Student: The target is D-ribose pyranase, with this sequence: MQRNGIIHSGLAGLIAGLRHTDTFVISDAGLPLAPGTPVVDLGYRYGQAPFLDVVQTVLDEIVVEHSWVTDKIREVNPAVHTGLRSFGLDPEPIDHDEFKARVRDVKFAVRTGEDTFYANVLLRAGVPFTP

The starting design is an 84-residue minibinder: SFEEAWESPLGRRLQARLARARREARRLPPDGAVDPDSEDIREAAALLEQLVREGALAPAVFNRRMRGLPGMPKVILALQQQMN

Backbone model:
Amino acid sequence: MQRNGIIHSGLAGLIAGLRHTDTFVISDAGLPLAPGTPVVDLGYRYGQAPFLDVVQTVLDEIVVEHSWVTDKIREVNPAVHTGLRSFGLDPEPIDHDEFKARVRDVKFAVRTGEDTFYANVLLRAGVPFTP
Amino acid sequence: SFEEAWESPLGRRLQARLARARREARRLPPDGAVDPDSEDIREAAALLEQLVREGALAPAVFNRRMRGLPGMPKVILALQQQMN
């Protein structure tokens, strides 16, 4: 049994499969996803699992070299935006249409039960060692 | 305040759209979904974003007050889908 960290076997497997520059999204309950996107659905009731808890858990397991949020998050959901920054991410805000376009190409999605708005972060896997 | 924004002309329009969407949501089977492209959802999303951008309505207060109303979680999901 794992000492700590991710115990959801499907999520652990997808995380272990990430290679340098692979992208994935951690989403709120309502983010539309392209057909065929592999999804780990962690939403078991409205508001749960909370977005920031899931993000924190994933960041404890992997190196992320870049992250993005929709530019709309800063005005509409500043609490979640601040929470992401508190993890040391500093996600790049990008145009919302561009954000949605990139979400269509992710390797997989981790859906949370988060019922606040624009609580979505796009992550690109890095390596544990950089120049 | 939230009450001032909620009872403003824009707030009352938002309330009307949400009330209609909530009534529809309450008639849905447990696995049914509110249409994110319906007129009520499109208009509610636009009004909500306008009120938030103007500083008139705090998003956290909106979510807290709406989350507990029957049918409203399905409306919120549709708003999330429309806004995304």
């Amino acid at each position: 049994m794992q000492r700590n960290g991710i115990i959801h076997s499907g999520l652990a497997g997808l995380i272990a499969g990430l290679r340098h520059t692979d992208t994935f999204v951690i989403s709120d309950a309502g983010l539309p996803l392209a057909p065929g996107t592999p999804v780990v659905d962690l939403g078991y009731r409205y508001g749960q699992a909370p977005f920031l808890d899931v993000v924190q858990t994933v960041l404890d397991e992997i190196v992320v070299e870049h992250s993005w949020v929709t530019d709309k998050i800063r005005e509409v959901n500043p609490a979640v935006h601040t929470g992401l920054r508190s993890f040391g991410l500093d996600p790049e805000p990008i145009d919302h249409d561009e954000f949605k376009a990139r979400v269509r190409d992710v390797k997989f999605a981790v859906r949370t039960g988060e019922d606040t708005f624009y609580a979505n972060v796009l992550l690109r896997a890095g390596v544990p060692f950089t120049p | 305040s939230f009450e001032e924004a909620w009872e403003s002309p824009l707030g009352r329009r938002l309330q009307a759209r949400l009330a209609r969407a909530r009534r529809e949501a309450r008639r849905l089977p447990p696995d049914g979904a509110v249409d994110p492209d319906s007129e009520d959802i499109r208009e509610a999303a636009a009004l909500l974003e306008q009120l938030v951008r103007e500083g008139a309505l705090a998003p956290a207060v909106f979510n807290r007050r709406m989350r507990g109303l029957p049918g409203m979680p399905k409306v919120i999901l549709a708003l999330q889908q429309q806004m995304n």

How does it sit on the target?

Tutor: The structures, and every gain or loss of binding, are computed rather than measured. The binder uses its third, fourth and fifth helices. Its Leu48, Phe62, Leu79, Gln80 and Met83 gather around target Phe117, while its Asn63 and Gln80 hydrogen-bond to the backbone of the same target loop. Salt bridges join binder Glu49, Arg53 and Arg67 to target Lys72, Glu75 and Asp115, respectively.

Student: What does P73L do?

Tutor: Predicted binding is reduced. Binder Pro73, in helix 5, rests against target Tyr46, and with leucine the binder cannot be placed reliably. The compact proline ring may fit there better than a longer, branched side chain.

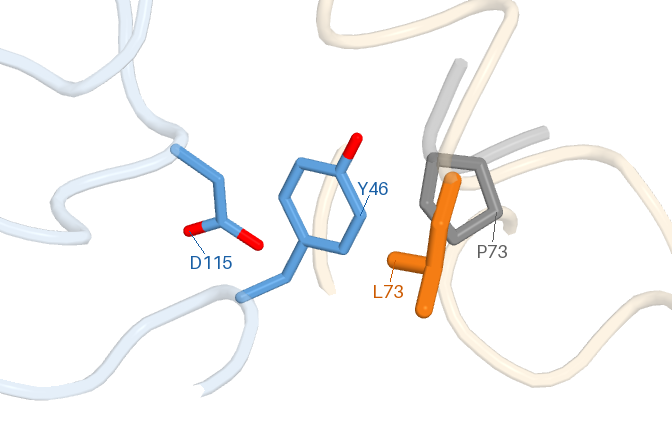
P73L near target Tyr46 and Asp115, with the old side chain gray, the new one orange and target residues blue. Each close-up shows one of several predicted models, with close polar atoms joined by dashes; a bond that most other predictions lack is treated as absent in the text.

Student: And L79F, in the same helix?

Tutor: Its predicted effect is negative. Binder Leu79 touches target Phe117. Another aromatic ring might crowd that spot, though the new complex is too uncertain to show it.

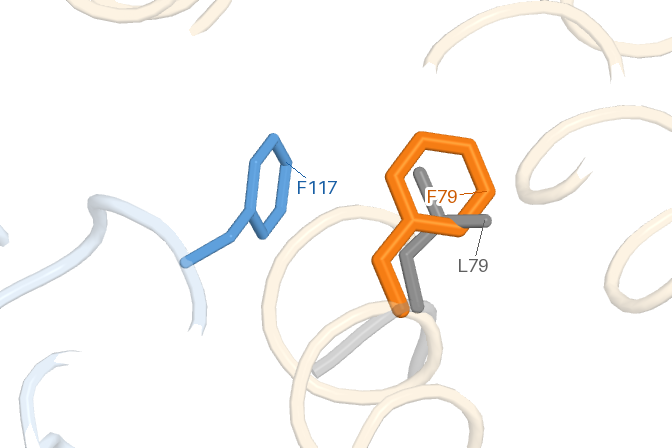
L79F beside target Phe117.

Student: What about N63L, R67S and N84L together?

Tutor: They are computed to be unfavorable, and no clear binding arrangement emerges. The new side chains cannot reproduce binder Asn63's hydrogen bond to target Asp115, Arg67's salt bridge to that residue, or Asn84's hydrogen bond to target Asn120. Any of these losses could matter.

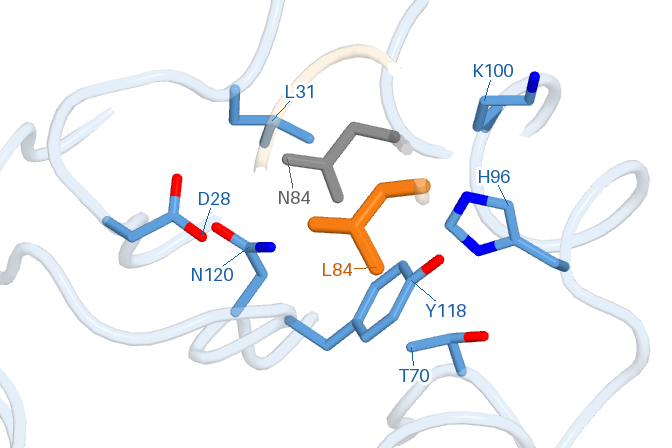
N84L, laid onto the earlier design's pose, near target Leu31, His96 and Asn120.

Student: How does N63S fare alone?

Tutor: Predicted binding is improved, and this becomes the working design. In helix 4, serine keeps the hydrogen bond to target Asp115's backbone and lies against Asp115 instead of Thr116. Binder Pro59 now meets target Thr116, and binder Arg67 reaches target Tyr46, suggesting that the shorter side chain lets the helix settle closer.

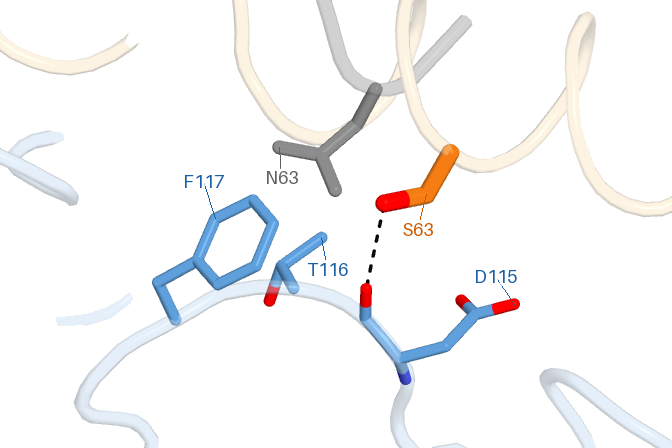
N63S beside target Asp115, Thr116 and Phe117.

Student: Suppose R53K and Q80E are added.

Tutor: Predicted binding is greatly reduced, leaving the binder's position uncertain. Binder Gln80 hydrogen-bonds to the backbone of target Gly30, Glu114 and Thr116; glutamate lacks its amide donor and brings a charge near target Asp115. That seems costlier than putting lysine opposite target Glu75, but the substitutions are not separated.

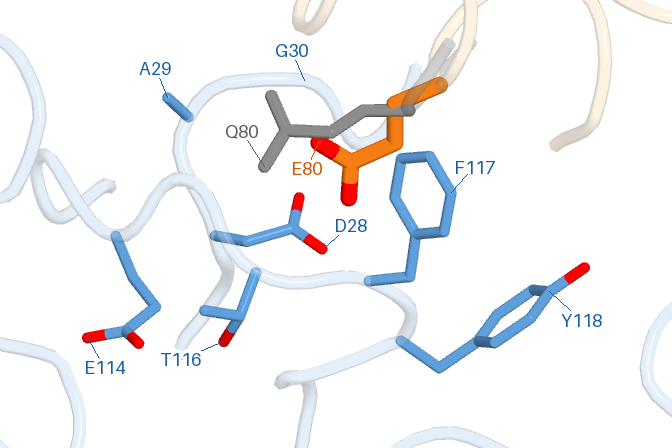
Q80E among target Gly30, Glu114, Thr116 and Phe117.

Student: And L77Q, Q80F and Q81E?

Tutor: The predicted effect is strongly negative, with no dependable structure. Binder Leu77 and Gln81 normally lie against target Ala29 and Gly30. Changing their polarity may hurt, as may replacing binder Gln80 with a bulky ring that cannot make its hydrogen bonds.

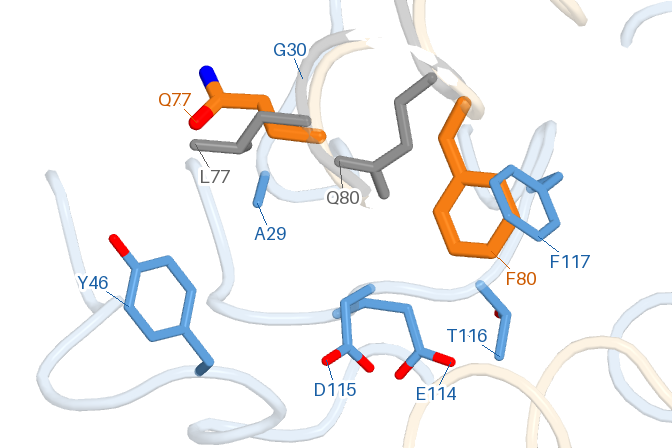
Q80F and L77Q, laid onto the earlier design's pose, near target Ala29, Gly30 and Asp115.

Student: What happens with E49Y, P59V and R67Y?

Tutor: They are predicted to be harmful. They replace binder Glu49, which hydrogen-bonds to target Tyr118, Pro59, which touches target Thr116, and Arg67, which pairs with target Asp115. Tyrosine cannot keep that salt bridge, but without a trustworthy arrangement the cause stays open.

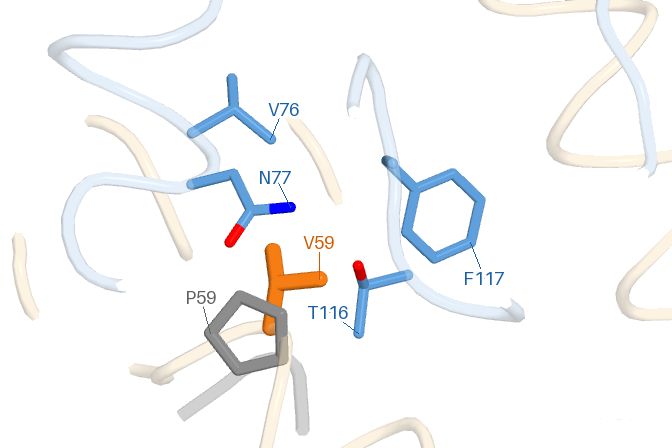
P59V near target Val76, Asn77, Thr116 and Phe117.

Student: How about V52Y with A60E?

Tutor: The pair is computed to be favorable and joins the working design. In helix 3, binder Tyr52 keeps valine's contact with target Val76 and also reaches Phe117. Binder Glu60 only grazes target Asn77, Ala79 and Thr116, and binder Arg53 loses its salt bridge. The added packing may help, but neither substitution can take sole credit.

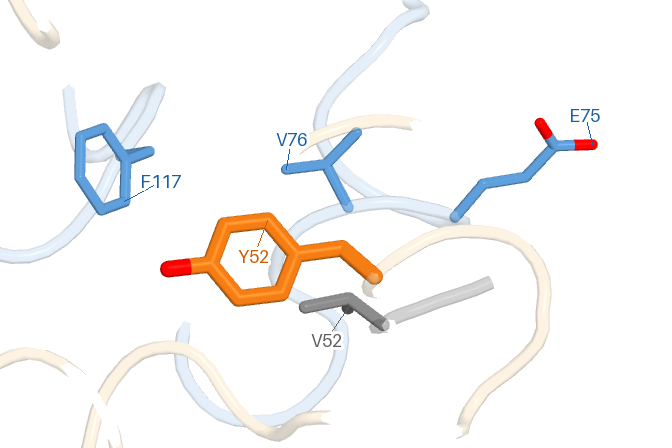
V52Y beside target Glu75, Val76 and Phe117.

Student: What does L79V do?

Tutor: Predicted binding falls sharply. Valine still touches target Phe117, and binder Arg67 gains a hydrogen bond to target Tyr46's backbone, but binder Ile76 loses contact with target Asp115. Since phenylalanine also fares poorly, leucine's particular shape may help seat helix 5.

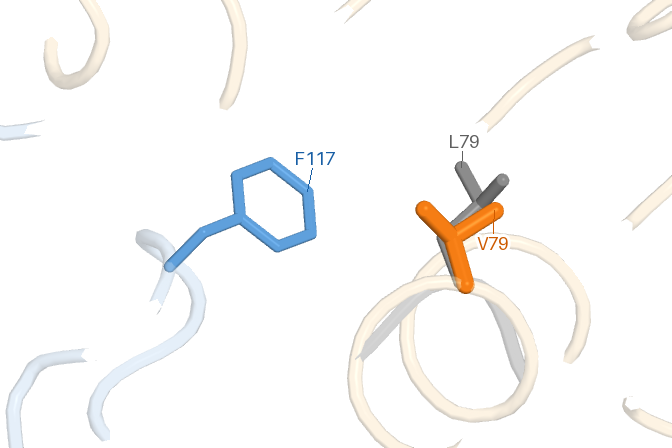
L79V beside target Phe117.

Student: And M83L?

Tutor: It is computed to be unfavorable here. Like methionine, binder Leu83 lies against target Phe117 and Tyr118, but its backbone hydrogen bond moves from target Tyr118 to His96. Binder Phe62 also loses target Phe117, which may outweigh the return of binder Arg53's salt bridge.

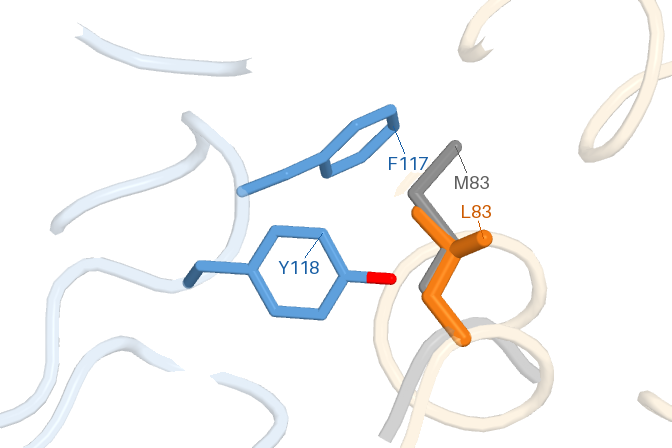
M83L beside target Phe117 and Tyr118.

Student: What about E54Q?

Tutor: Predicted binding is essentially unchanged, and the substitution is not kept. Neither side chain at this helix 3 position makes lasting contact with the target.

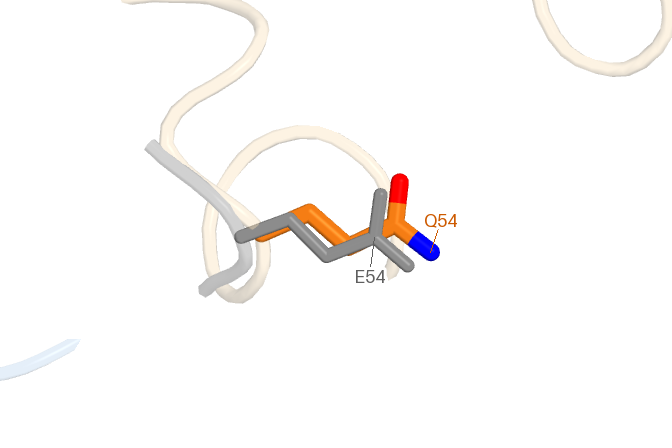
E54Q, with no target residue close enough to be drawn.

Student: Suppose L47A accompanies M83L.

Tutor: Predicted binding is greatly reduced. The contacts shift as with M83L alone, so they do not explain the extra cost. Binder position 47 has no steady target partner, and shortening it may instead alter the binder's own packing.

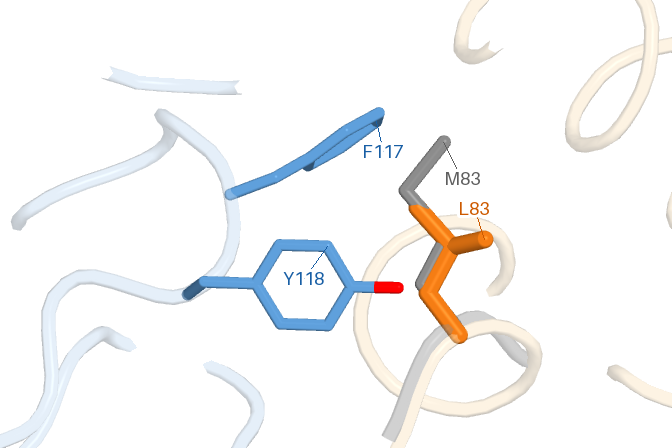
M83L, in the design also carrying L47A, beside target Phe117 and Tyr118.

Student: How do Y52I, R67S and M83I fare?

Tutor: They are predicted to be very harmful, and the complex is poorly defined. Serine gives up the salt bridge to target Asp115, while both isoleucines replace residues touching target Phe117. Isoleucine's branching near the backbone may fit badly, but the individual effects are unknown.

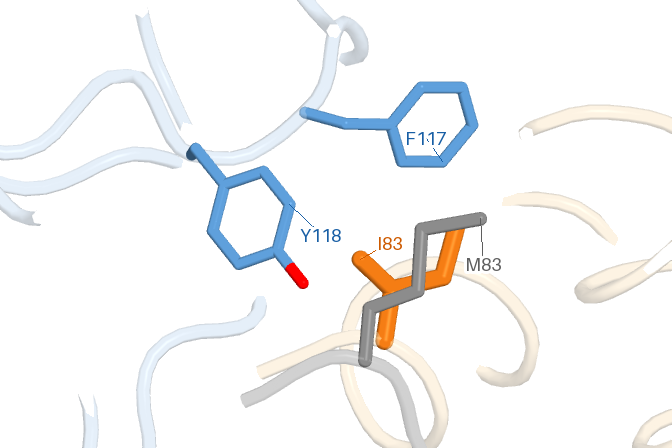
M83I beside target Phe117 and Tyr118.

Student: And E49D with P73N?

Tutor: The predicted effect is negative. Binder Glu49 pairs with target Lys72, lies against Val76 and hydrogen-bonds to Tyr118. Aspartate keeps the charge but loses the salt bridge and hydrogen bond, hardly reaching the surface. Binder Asn73 still touches target Tyr46, so lost reach is the likelier explanation.

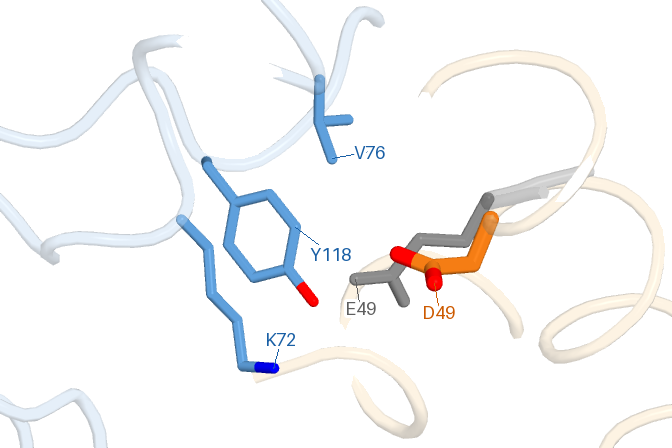
E49D near target Lys72, Val76 and Tyr118.

Student: What about Y52D and S63A?

Tutor: They are computed to be strongly unfavorable, with no reliable placement. Aspartate would put a charge against hydrophobic target Val76 and Phe117, and alanine lacks the hydroxyl that bonds to target Asp115's backbone. Either could be responsible.

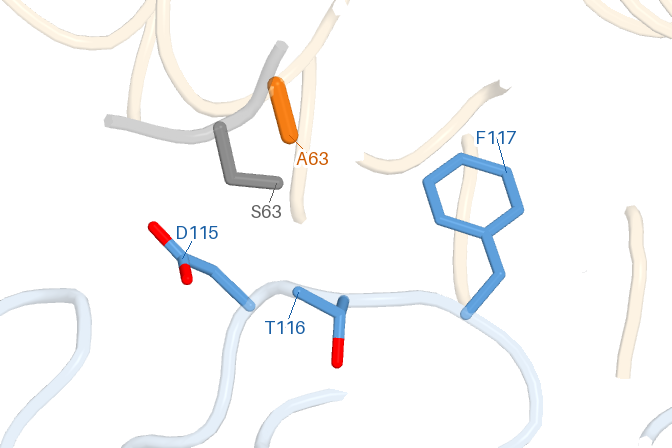
S63A beside target Asp115, Thr116 and Phe117.

Student: What do R53N and E60N do?

Tutor: Predicted binding drops steeply. Binder Arg53 lies along target Glu75, which the shorter asparagine only brushes, while binder position 60 remains marginal. Despite some new contacts elsewhere, binder Glu49, Pro59 and Arg67 lose their packing against target Val76, Thr116 and Tyr46, respectively, suggesting a wider shift.

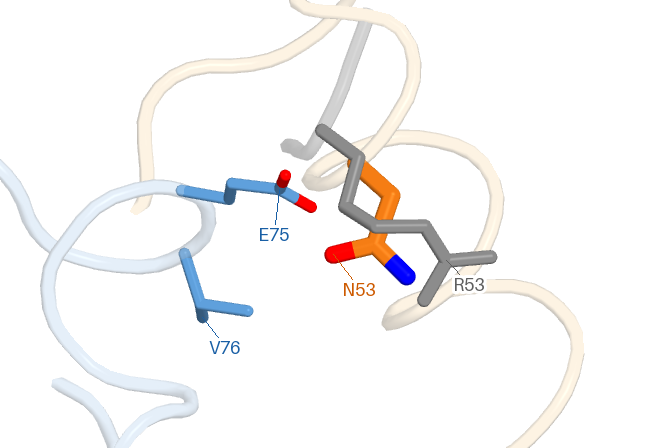
R53N near target Glu75 and Val76.

Student: And L47A, Y52A and M83L together?

Tutor: Predicted binding is improved, and all three enter the working design. Binder Ala52 touches target Val76 but not Phe117, which binder Pro59 now reaches. Binder Leu83's backbone bonds to both target His96 and Tyr118, and binder Arg53 regains its salt bridge. Only Y52A separates this design from the much poorer L47A and M83L pair, so it makes the difference in this setting, perhaps by leaving room for the helices to resettle.

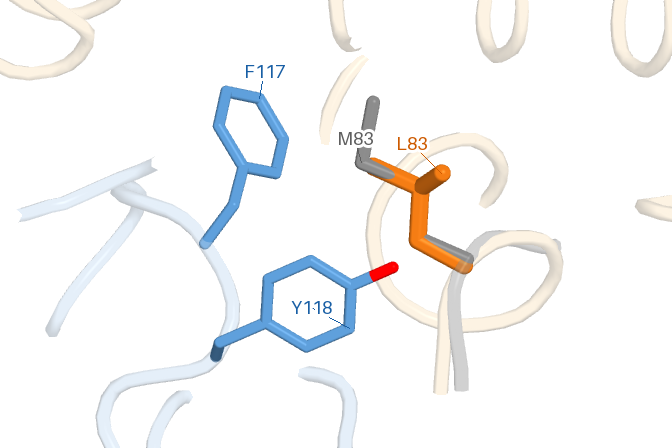
M83L, in the design also carrying L47A and Y52A, beside target Phe117 and Tyr118.

Student: How does Q80L fare?

Tutor: It is predicted to be harmful. Leucine fits against target Ala29, Asp115, Thr116 and Phe117 but cannot make glutamine's hydrogen bonds to the target backbone. Binder Leu83 also loses its bond to target His96. Hydrophobic packing apparently cannot replace the amide.

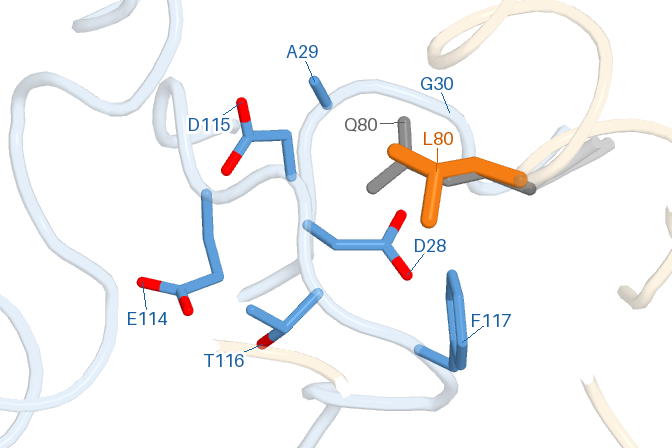
Q80L among target Ala29, Gly30, Glu114, Asp115, Thr116 and Phe117.

Student: What about L48Q, E49Q and R53Y?

Tutor: The predicted effect is strongly negative. Binder Gln49 keeps the hydrogen bond to target Tyr118 and binder Tyr53 still touches target Glu75, but the salt bridges to target Lys72 and Glu75 vanish. Binder Gln48 also sets a polar group against target Phe117, which binder Pro59 no longer reaches. Each change may contribute.

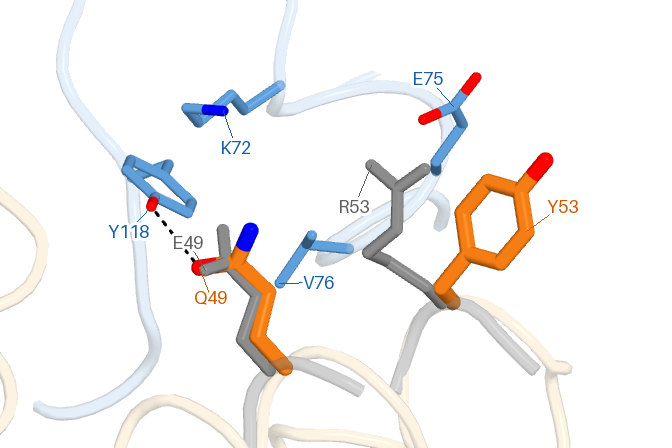
E49Q and R53Y near target Lys72, Glu75, Val76 and Tyr118.

Student: Which design is best overall?

Tutor: The one carrying L47A, V52A, A60E, N63S and M83L relative to the start. Its predicted binding is greatly improved, and its interface is modelled with confidence: SFEEAWESPLGRRLQARLARARREARRLPPDGAVDPDSEDIREAAAALEQLAREGALAPEVFSRRMRGLPGMPKVILALQQQLN

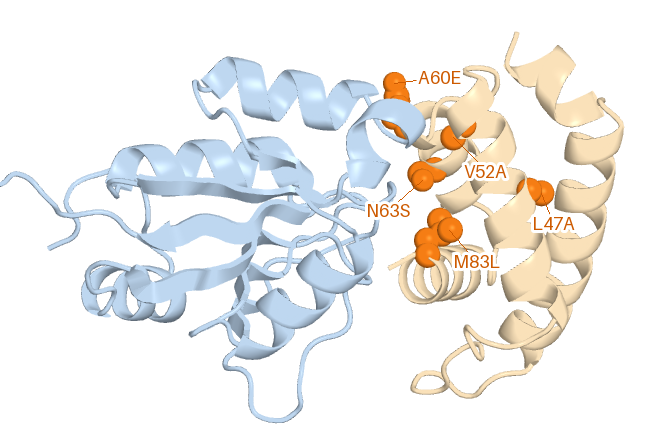
The final complex, with the target pale blue, the binder pale orange and side chains that differ from the start as orange spheres.

Student: So what does this target want from a binder?

Tutor: The predictions favor a hydrophobic collar around target Phe117, formed by binder Leu48, Pro59, Phe62 and Leu83, together with hydrogen bonds to the nearby target backbone. Those come from a small hydroxyl side chain at binder position 63 and a glutamine amide at 80; every design replacing that glutamine fares worse.

Around this core, they favor long charged side chains: binder Glu49 for target Lys72 and Tyr118, binder Arg53 for target Glu75, and binder Arg67 for target Asp115. That evidence comes from combined substitutions, but it argues against shortening or neutralizing them. Binder Pro73 and Leu79 are also best retained, and polar replacements in the hydrophobic patch, at binder positions 48 or 52, are best avoided.

Side-chain sizes should be chosen together. Binder Leu83 is computed to be unfavorable alongside Tyr52, yet belongs to the best predicted design alongside Ala47 and Ala52.